Target, a pyridoxamine 5'-phosphate oxidase family protein from Streptomyces (possibly one domain of it): MPENHANWGAFVAAEPELAQTVEARFGAFTHHTLATLRRDGSPRTTGLEVRFVNGELWLGMMPASRKALDLRRDPRFSLQANPGPGTEMGGGDVRVGGRAGEGDDPGVKAAYGEEVEPPEPFHLFHT

Starting binder, a 90-residue minibinder: NNSWLDSVDTGDGGDGPLPDQLEHLKEVLRYARQYLEQFKARLKKAIAKGASKERIKRLKRAVRIVKRMIRAAKRDIKKVKKEMKEEAQQ

Backbone model:
Amino acid sequence: MPENHANWGAFVAAEPELAQTVEARFGAFTHHTLATLRRDGSPRTTGLEVRFVNGELWLGMMPASRKALDLRRDPRFSLQANPGPGTEMGGGDVRVGGRAGEGDDPGVKAAYGEEVEPPEPFHLFHT
Amino acid sequence: NNSWLDSVDTGDGGDGPLPDQLEHLKEVLRYARQYLEQFKARLKKAIAKGASKERIKRLKRAVRIVKRMIRAAKRDIKKVKKEMKEEAQQ
Repeated sequence: MPENHANWGAFVAAEPELAQTVEARFGAFTHHTLATLRRDGSPRTTGLEVRFVNGELWLGMMPASRKALDLRRDPRFSLQANPGPGTEMGGGDVRVGGRAGEGDDPGVKAAYGEEVEPPEPFHLFHT
Repeated sequence: NNSWLDSVDTGDGGDGPLPDQLEHLKEVLRYARQYLEQFKARLKKAIAKGASKERIKRLKRAVRIVKRMIRAAKRDIKKVKKEMKEEAQQ
């Protein structure tokens, strides 16, 4: 559902109540699952942390990680929110899809760094 | 699914010529070693300052995960080097 929007900001503008639900689901846990595309188009799944900074959704990752190389080659992604333990939240899964661009804005990097405290160095992708 | 440090992205030897795959794995190993030193330092400081048991557990887990990343990268480097030697012999 949110997978078809150009970026998070556009999704928020179009569907603000659904966006709030999506944000809450990503906020419930720290770690989520990202799907990217290999060179041959087959799927790759990896784990990552994400953060909403200034109303936009950012993906953090190690430089030269395979998911970062995948996104530079083909920006299409799908992000699955961590469903949590057990099955008590049936039907509550959330996915966000779209295209991610590499961002290096110093202000965003500082805000992400303060909130997440990732090890250095790290890359950010804007959704 | 774990922290962005929990993900070890190995198992598909990567794309492209073997020397390029080797260079990529060496980069991953370099960054993982930098991460290990940072988490070790954070763990040392947390213990010295009497941080919560939960924070100390998270930092210990981060150290273990980065150590796994290093072992995986070393294993994959060995694999790629073996493949390169076998291709040179054909």

The site consists largely of target loops, including M62 to S65 and the proline-rich stretch from E117 to F122, along with a basic patch formed by R38, R39, R44 and R66. The binder's N-terminal loop sets W4 against target G60, M61, P118 and F122 and brings aspartates to the basic patch, while its first helix lies along the two target loops.

All structures and binding outcomes here are computer predictions, not measurements. Each mutant is made from, and compared with, the reference: the best design up to that point.

## Mutant 1: loop and first helix

In S7N+F39Y, the original serine only grazes target T46, G47 and K67, and the phenylalanine rests on target P119. The pair is predicted to boost binding and becomes the reference.

N7 hydrogen-bonds to target H31, packs against G47 and L48, and bonds to K67 through its backbone. Y39 keeps the proline contact, and binder W4 gains a hydrogen bond to target Y112. The longer amide may help seat the loop, though neither mutation is tested alone.

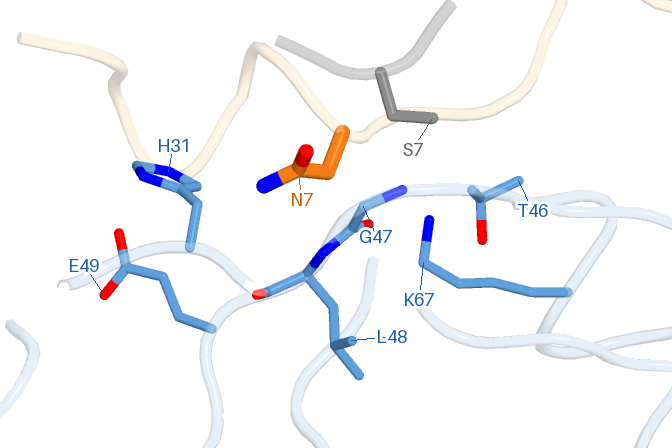
S7N near target H31, G47, L48 and K67, with the old side chain gray, the new one orange and target residues blue. Only one of the repeated predictions is pictured each time, with dashes for its possible hydrogen bonds; the text counts only contacts that most of the models share.

## Mutant 2: positions 27 and 32

E27R+A32K replaces residues that just brush target A64 and M62, respectively. The change is computed to be unfavorable.

R27 and K32 now pack against those same residues, but binder D9 and D15 lose hydrogen bonds to the backbone of target R66 and R39. Long, positive side chains may disturb the fit on an already basic target surface.

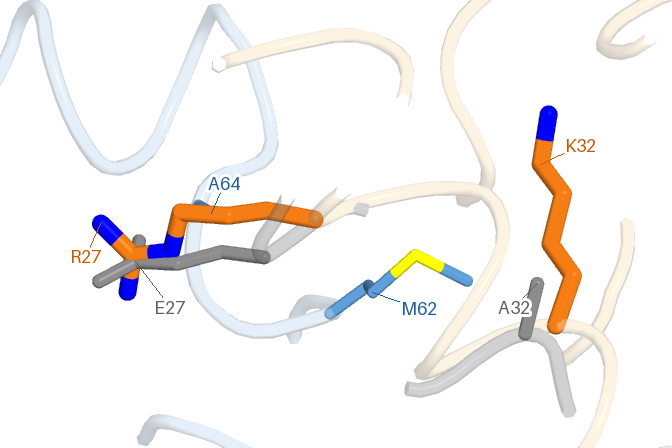
A32K and E27R beside target M62 and A64.

## Mutant 3: loop and helix face

G16A+E27A+Y35A+Q38V changes two marginal contacts and two substantial ones. G16 and E27 skim target R39 and A64. Y35 lies against target M62 and P119 to P121, bonding to the P121 backbone, while Q38 packs on target P119 and E120 and bonds to the E120 backbone.

Predicted binding falls sharply, and no reliable complex emerges. Alanine and valine cannot supply those side-chain hydrogen bonds, making positions 35 and 38 the likelier causes.

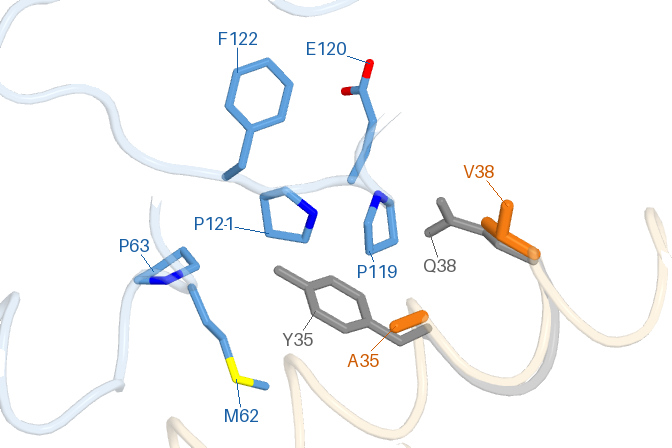
Y35A and Q38V, overlaid on the reference pose, near target M62 and P119 to F122.

## Mutant 4: the helix tyrosines

E27I+Y31I+Y35M alters the faint contact with target A64 and both neighboring tyrosines: Y31, which covers target M62 to A64 and P121, and Y35, with its bond to the P121 backbone. This is computed to be strongly unfavorable, leaving the binder's position uncertain.

Aliphatic side chains remain hydrophobic but offer neither a flat ring to lay against proline nor a hydroxyl, which may explain the loss.

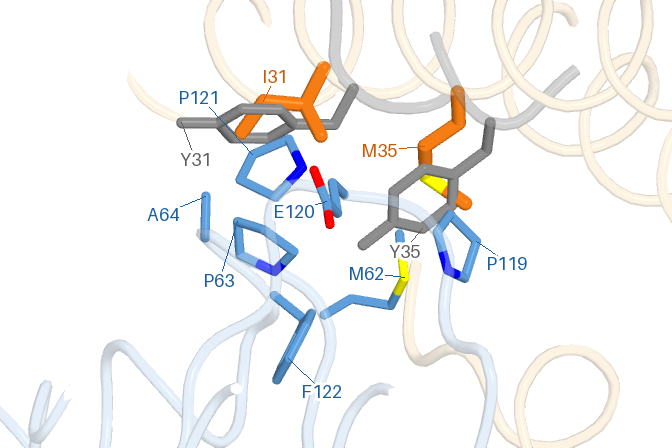
Y35M and Y31I beside target M62 to A64 and P119 to F122.

## Mutant 5: around the methionine

In D15E+Y35M+M69L, D15 originally touches target R39 and bonds to its backbone, while Y35 and the second helix's M69 both lean on target M62. The trio is predicted to diminish binding greatly, with no dependable pose.

D15E and M69L are chemically conservative, so suspicion falls again on Y35, without proof.

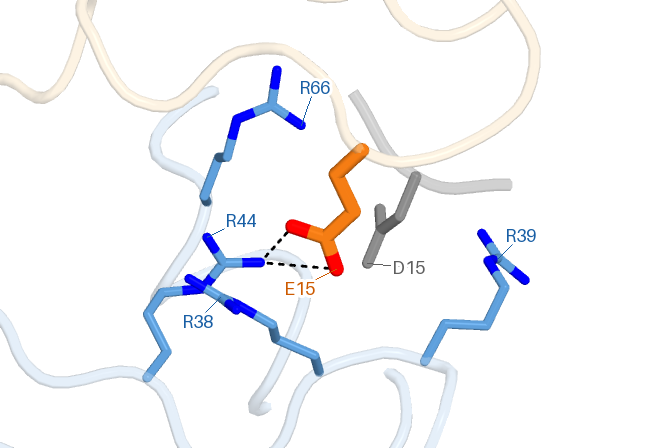
D15E among target R38, R39, R44 and R66.

## Mutant 6: three aromatics

W4Y+Y31F+Y39F keeps all three positions aromatic. W4 nestles among target E49, G60 to M62, V116, P118, P119 and F122 and bonds to Y112. Y31 covers target M62 to A64 and P121, and Y39 meets target P119. The computed effect is unfavorable.

Both phenylalanines preserve their packing. Y4 still bonds to target Y112 but loses E49, M62 and V116, suggesting that a single ring fills this pocket less well than an indole.

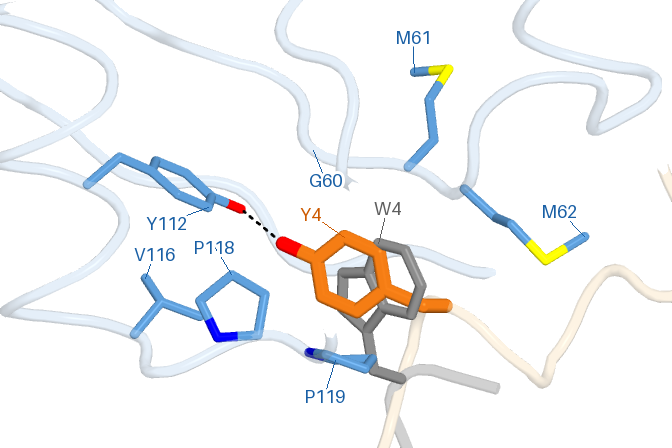
W4Y, with the old binder overlaid on the new pose, near target G60 to M62, Y112 and P118.

## Mutant 7: polar contacts

D12I+D15E+Y35N+R42K touches both ends of the site. D12 forms salt bridges with target R38 and R44, and D15, Y35 and R42 bond to the target backbone at R39, P121 and E117/P118, respectively. The set is predicted to diminish binding severely and yields no trustworthy complex.

Isoleucine cannot pair with arginine, and asparagine lacks tyrosine's reach and surface. Either loss could be responsible.

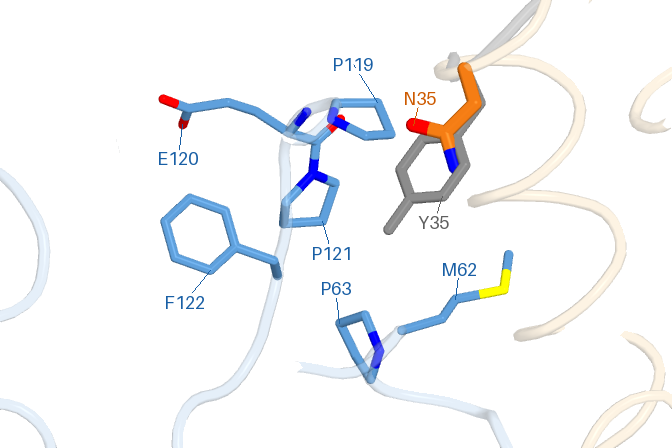
Y35N, overlaid on the reference pose, near target M62 and P119 to F122.

## Mutant 8: positions 4 and 5

W4V+L5I changes the pocket tryptophan and a leucine with no lasting target contact. Binding is predicted to diminish.

I5 likewise stays clear of the target. V4 keeps target G60, M61, P118 and P119 but loses F122 and the Y112 hydrogen bond, so an underfilled pocket is the likely cause.

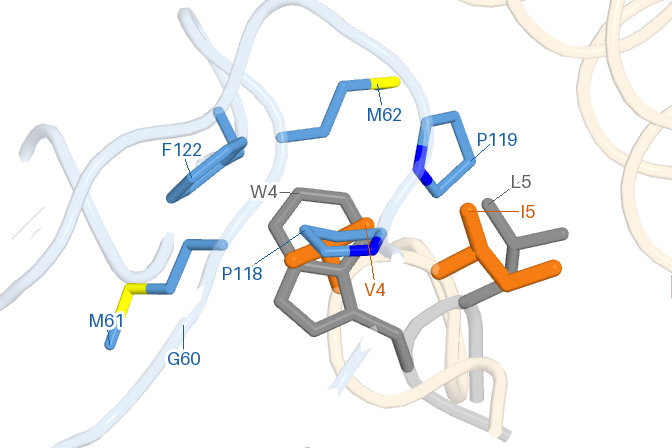
W4V and L5I, with the old binder overlaid on the new pose, near target G60 to M62, P118 and F122.

## Mutant 9: a glycine and the helix

In G14P+Y31D+Q38M+Y39W, G14 lightly touches target R66, Y31 spans target M62 to A64 and P121, Q38 bonds to the target E120 backbone, and Y39 sits on target P119. The combination is computed to be highly unfavorable, and its placement is unresolved.

Proline restricts the loop, aspartate removes a ring, methionine forfeits a hydrogen bond and tryptophan adds bulk. These effects cannot be separated here.

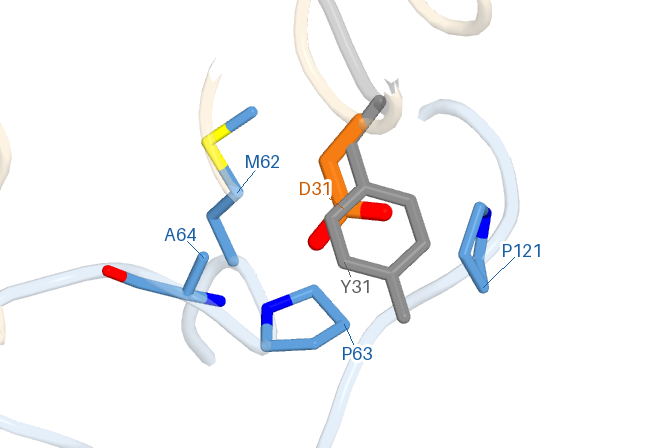
Y31D, overlaid on the reference pose, near target M62 to A64 and P121.

## Mutant 10: positions 8, 10, 27 and 28

V8Q+T10V+E27A+V28A starts from V8 against target M62, T10 without a stable contact, and V28 and, faintly, E27 against target A64. The result is computed to be favorable, and all four mutations enter the reference.

Q8 retains the packing on target M62 and adds a hydrogen bond to its backbone. V10 now packs against target M62 and S65, while both alanines make only slight contact. A closer grip by the loop is a plausible source of the gain.

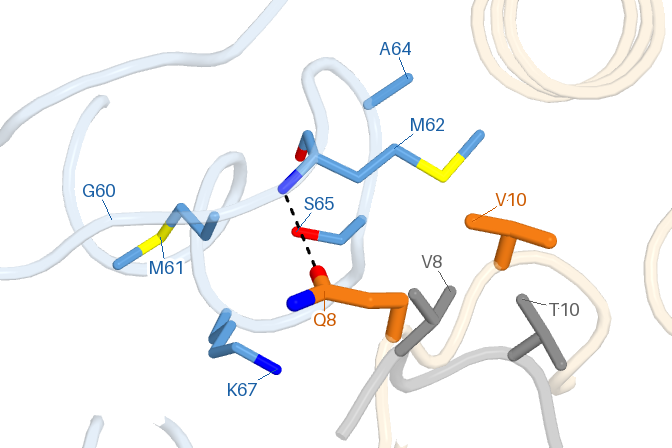
V8Q and T10V near target M62, S65 and K67.

## Mutant 11: positions 13, 31 and 34

G13E+Y31D+Q34M replaces G13, which skims target R66, Y31, now against target P63, A64 and P121, and Q34, at the edge of target E120 and P121. A large drop in binding is predicted, with no credible pose.

Y31 is the only substantial contact changed, but replacing a flexible glycine could also distort the loop.

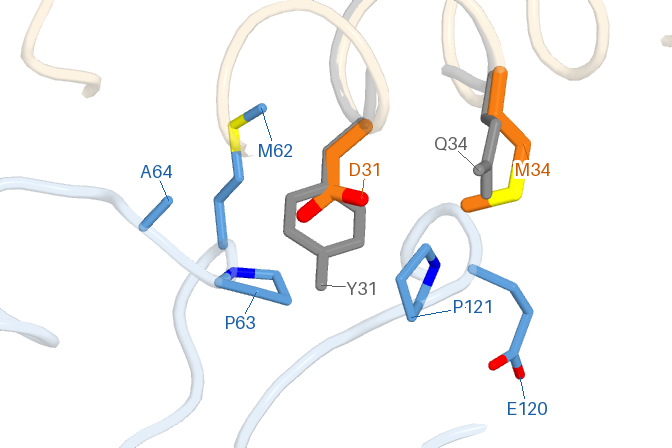
Y31D and Q34M, overlaid on the reference pose, near target P63, A64, E120 and P121.

## Mutant 12: the N-terminal loop

W4F+N7S+Q8V changes the pocket residue and reverses two earlier mutations. W4 bonds to target Y112, N7 uses its backbone to bond to target T46 and K67, and Q8 bonds to the target M62 backbone. Together they are predicted to diminish binding.

F4 stays in the pocket without the hydrogen bond, S7 disengages, and V8 only brushes target R66. Binder V10 also lets go, suggesting a general loosening of the loop.

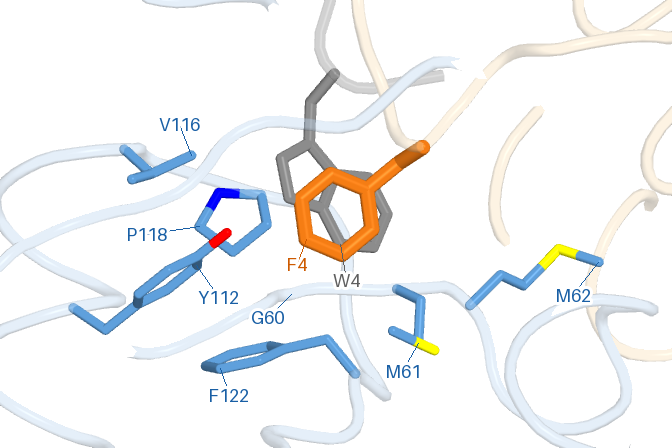
W4F near target G60, M61, Y112, P118 and F122.

## Mutant 13: one change in each helix

In H24E+E83M, the histidine packs against target L69, and E83 has no persistent contact. The pair is computed to be very unfavorable, with no well-defined complex.

Position 24 is the likelier cause. A carboxylate may fit poorly beside a leucine and near the acidic target D70.

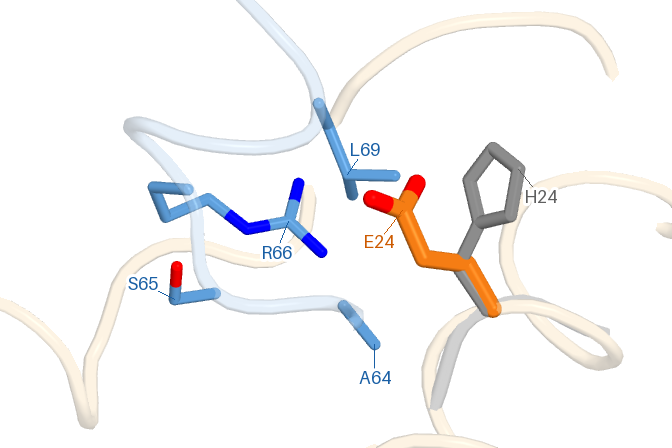
H24E, overlaid on the reference pose, near target A64, R66 and L69.

## Mutant 14: positions 13 and 31

G13E+Y31D again replaces the glycine near target R66 and the tyrosine on target P63, A64 and P121, this time leaving Q34 alone. It is predicted to diminish binding drastically, and no reliable pose is found.

Q34M is therefore unnecessary for a loss like that of mutant 11, but the two remaining mutations are still confounded.

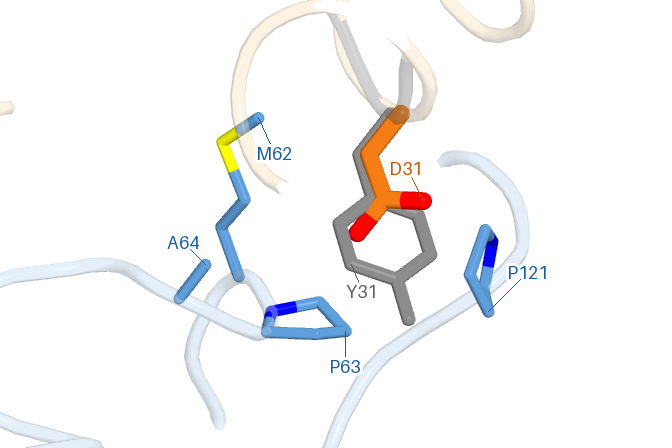
Y31D, overlaid on the reference pose, beside target P63, A64 and P121.

## Mutant 15: positions 8 and 35

Q8V+Y35L replaces two residues that pack on target M62 and bond to the target backbone, Q8 at M62 and Y35 at P121. The computed outcome is strongly unfavorable, and the binder has no settled position.

Earlier designs dock with V8, so Y35L is the stronger suspect. Leucine, like methionine, seems unable to stand in for the ring and hydroxyl.

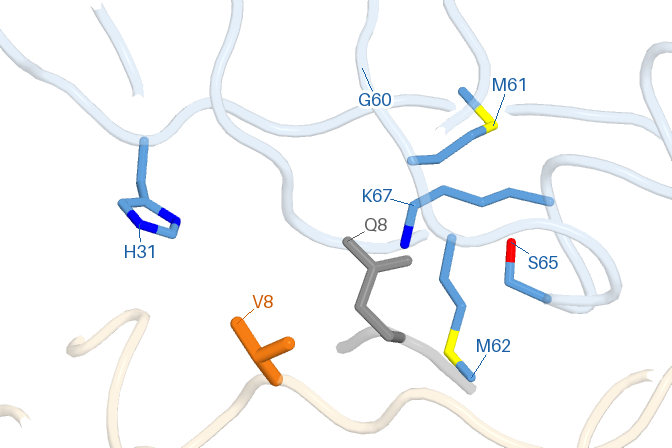
Q8V, overlaid on the reference pose, near target M62, S65 and K67.

## Mutant 16: positions 16 and 42

In G16I+R42V, the glycine grazes target R39, and the arginine bonds to the backbone of target E117 and P118. Predicted binding diminishes.

I16 and binder P17 gain packing against target R39, but V42 loses touch with the target, and binder S3 and W4 each lose a backbone hydrogen bond. The new packing apparently fails to make up for these bonds.

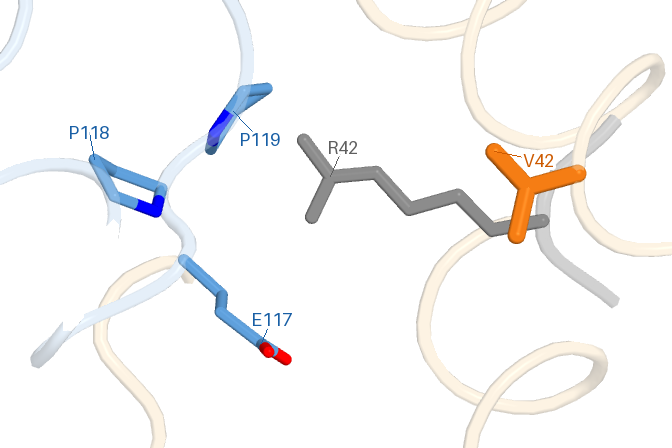
R42V beside target E117, P118 and P119.

## Mutant 17: the N-terminus and position 39

N2T+W4L+D6N+Y39A alters N2, which packs on target H31, the pocket residue W4, D6, which brushes target H31 and G47, and Y39 on target P119. This is computed to be markedly unfavorable.

L4 retains only target G60, A39 leaves the interface, and T2 and N6 make slight contact. New salt bridges from binder D12 and D76 to target R66 evidently cannot offset the lost aromatic packing.

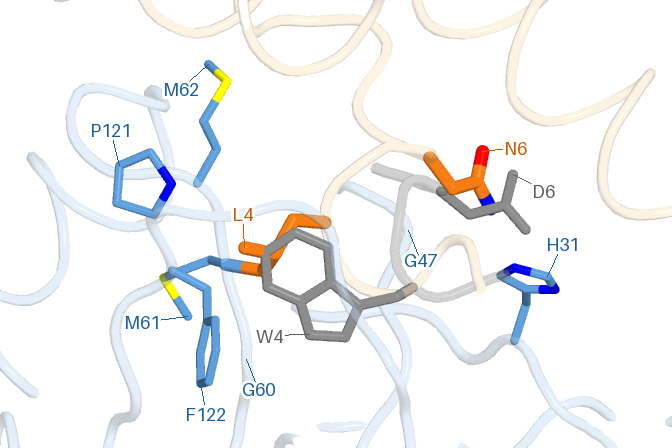
W4L and D6N, with the old binder overlaid on the new pose, near target H31, G47, G60 and F122.

## Mutant 18: positions 4 and 6

W4F+D6K changes the tryptophan bonded to target Y112 and the aspartate at the fringe of target H31 and G47. The mutant is predicted to diminish binding.

K6 packs on target H31, and F4 keeps much of the pocket but loses target E49, M62 and Y112. Phenylalanine is smaller than tryptophan and has no side-chain hydrogen-bond donor, which probably contributes.

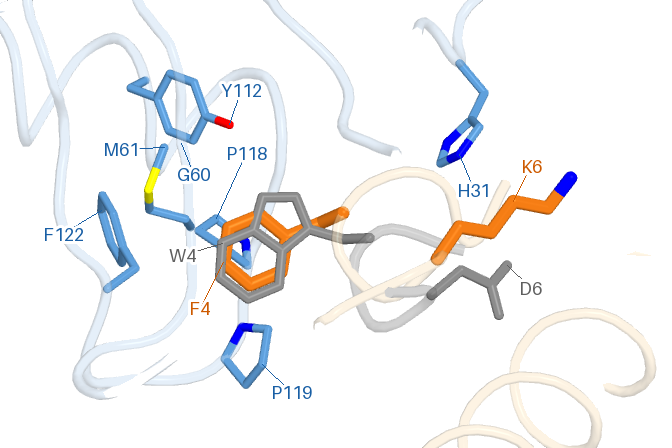
W4F and D6K near target H31, G60, M61, Y112 and F122.

## Mutant 19: along the first helix

In H24Q+A28V+Y31D, H24 rests on target L69, A28 just reaches target M62 and A64, and Y31 covers target P63, A64 and P121. The set is predicted to boost binding and becomes the reference.

Q24 keeps target L69 and bonds to the A64 backbone, the restored V28 packs on A64, and D31 retains only P121. Binder D15 gains a salt bridge to target R44 while approaching the like-charged D70, and N7 and Q8 lose hydrogen bonds.

Q24 and V28 may compensate for the ring by holding target A64. Y31D is thus tolerated in this setting, and the losses in mutants 9, 11 and 14 may owe something to replacing binder G13 or G14.

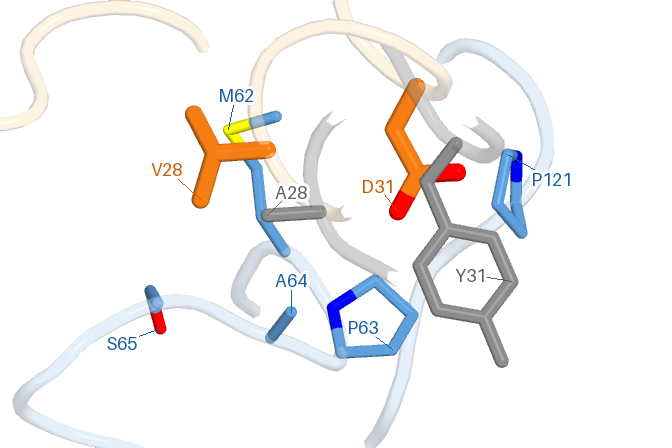
Y31D and A28V near target M62 to S65 and P121.

## The resulting design

Mutant 19 is the best overall, with a confidently modelled interface and far better predicted binding than the start. It carries S7N+V8Q+T10V+H24Q+E27A+Y31D+F39Y.

Final sequence: NNSWLDNQDVGDGGDGPLPDQLEQLKAVLRDARQYLEQYKARLKKAIAKGASKERIKRLKRAVRIVKRMIRAAKRDIKKVKKEMKEEAQQ

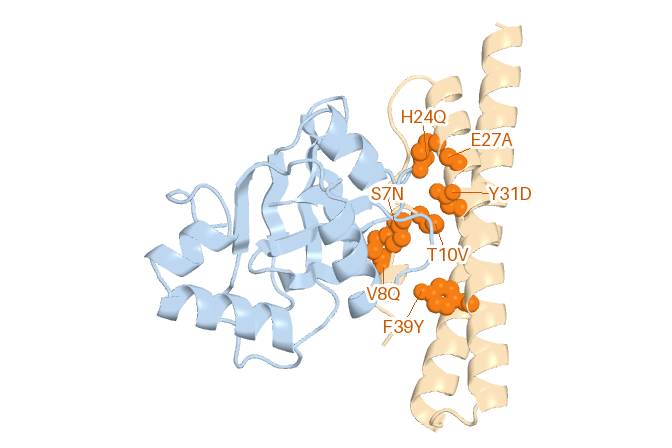
The whole final complex, with the target pale blue, the binder pale orange and side chains that differ from the start as orange spheres.

## What this target wants

The predictions favor two aromatic anchors on the binder: tryptophan at 4, filling the pocket around target G60 to M62, P118 and F122 and bonding to Y112, and tyrosine at 35, lying on the proline-rich loop and bonding to the target P121 backbone. Every mutant replacing either fares worse, though always alongside other mutations.

Around them, the favored designs use side chains that hydrogen-bond to the target backbone: binder Q24 to A64, Q38 to E120, and R42 to E117 and P118. Binder D12 and D15 complement the target's arginines, while V28, Y39 and M69 pack against target A64, P119 and M62, respectively. Position 31 can do without a ring, at least alongside Q24 and V28.

The predictions argue against smaller residues at 4 and non-aromatic ones at 35. More tentatively, they disfavor an acid at 24, a short side chain at 42, long positive side chains at 27 and 32 together, and replacing the loop glycines.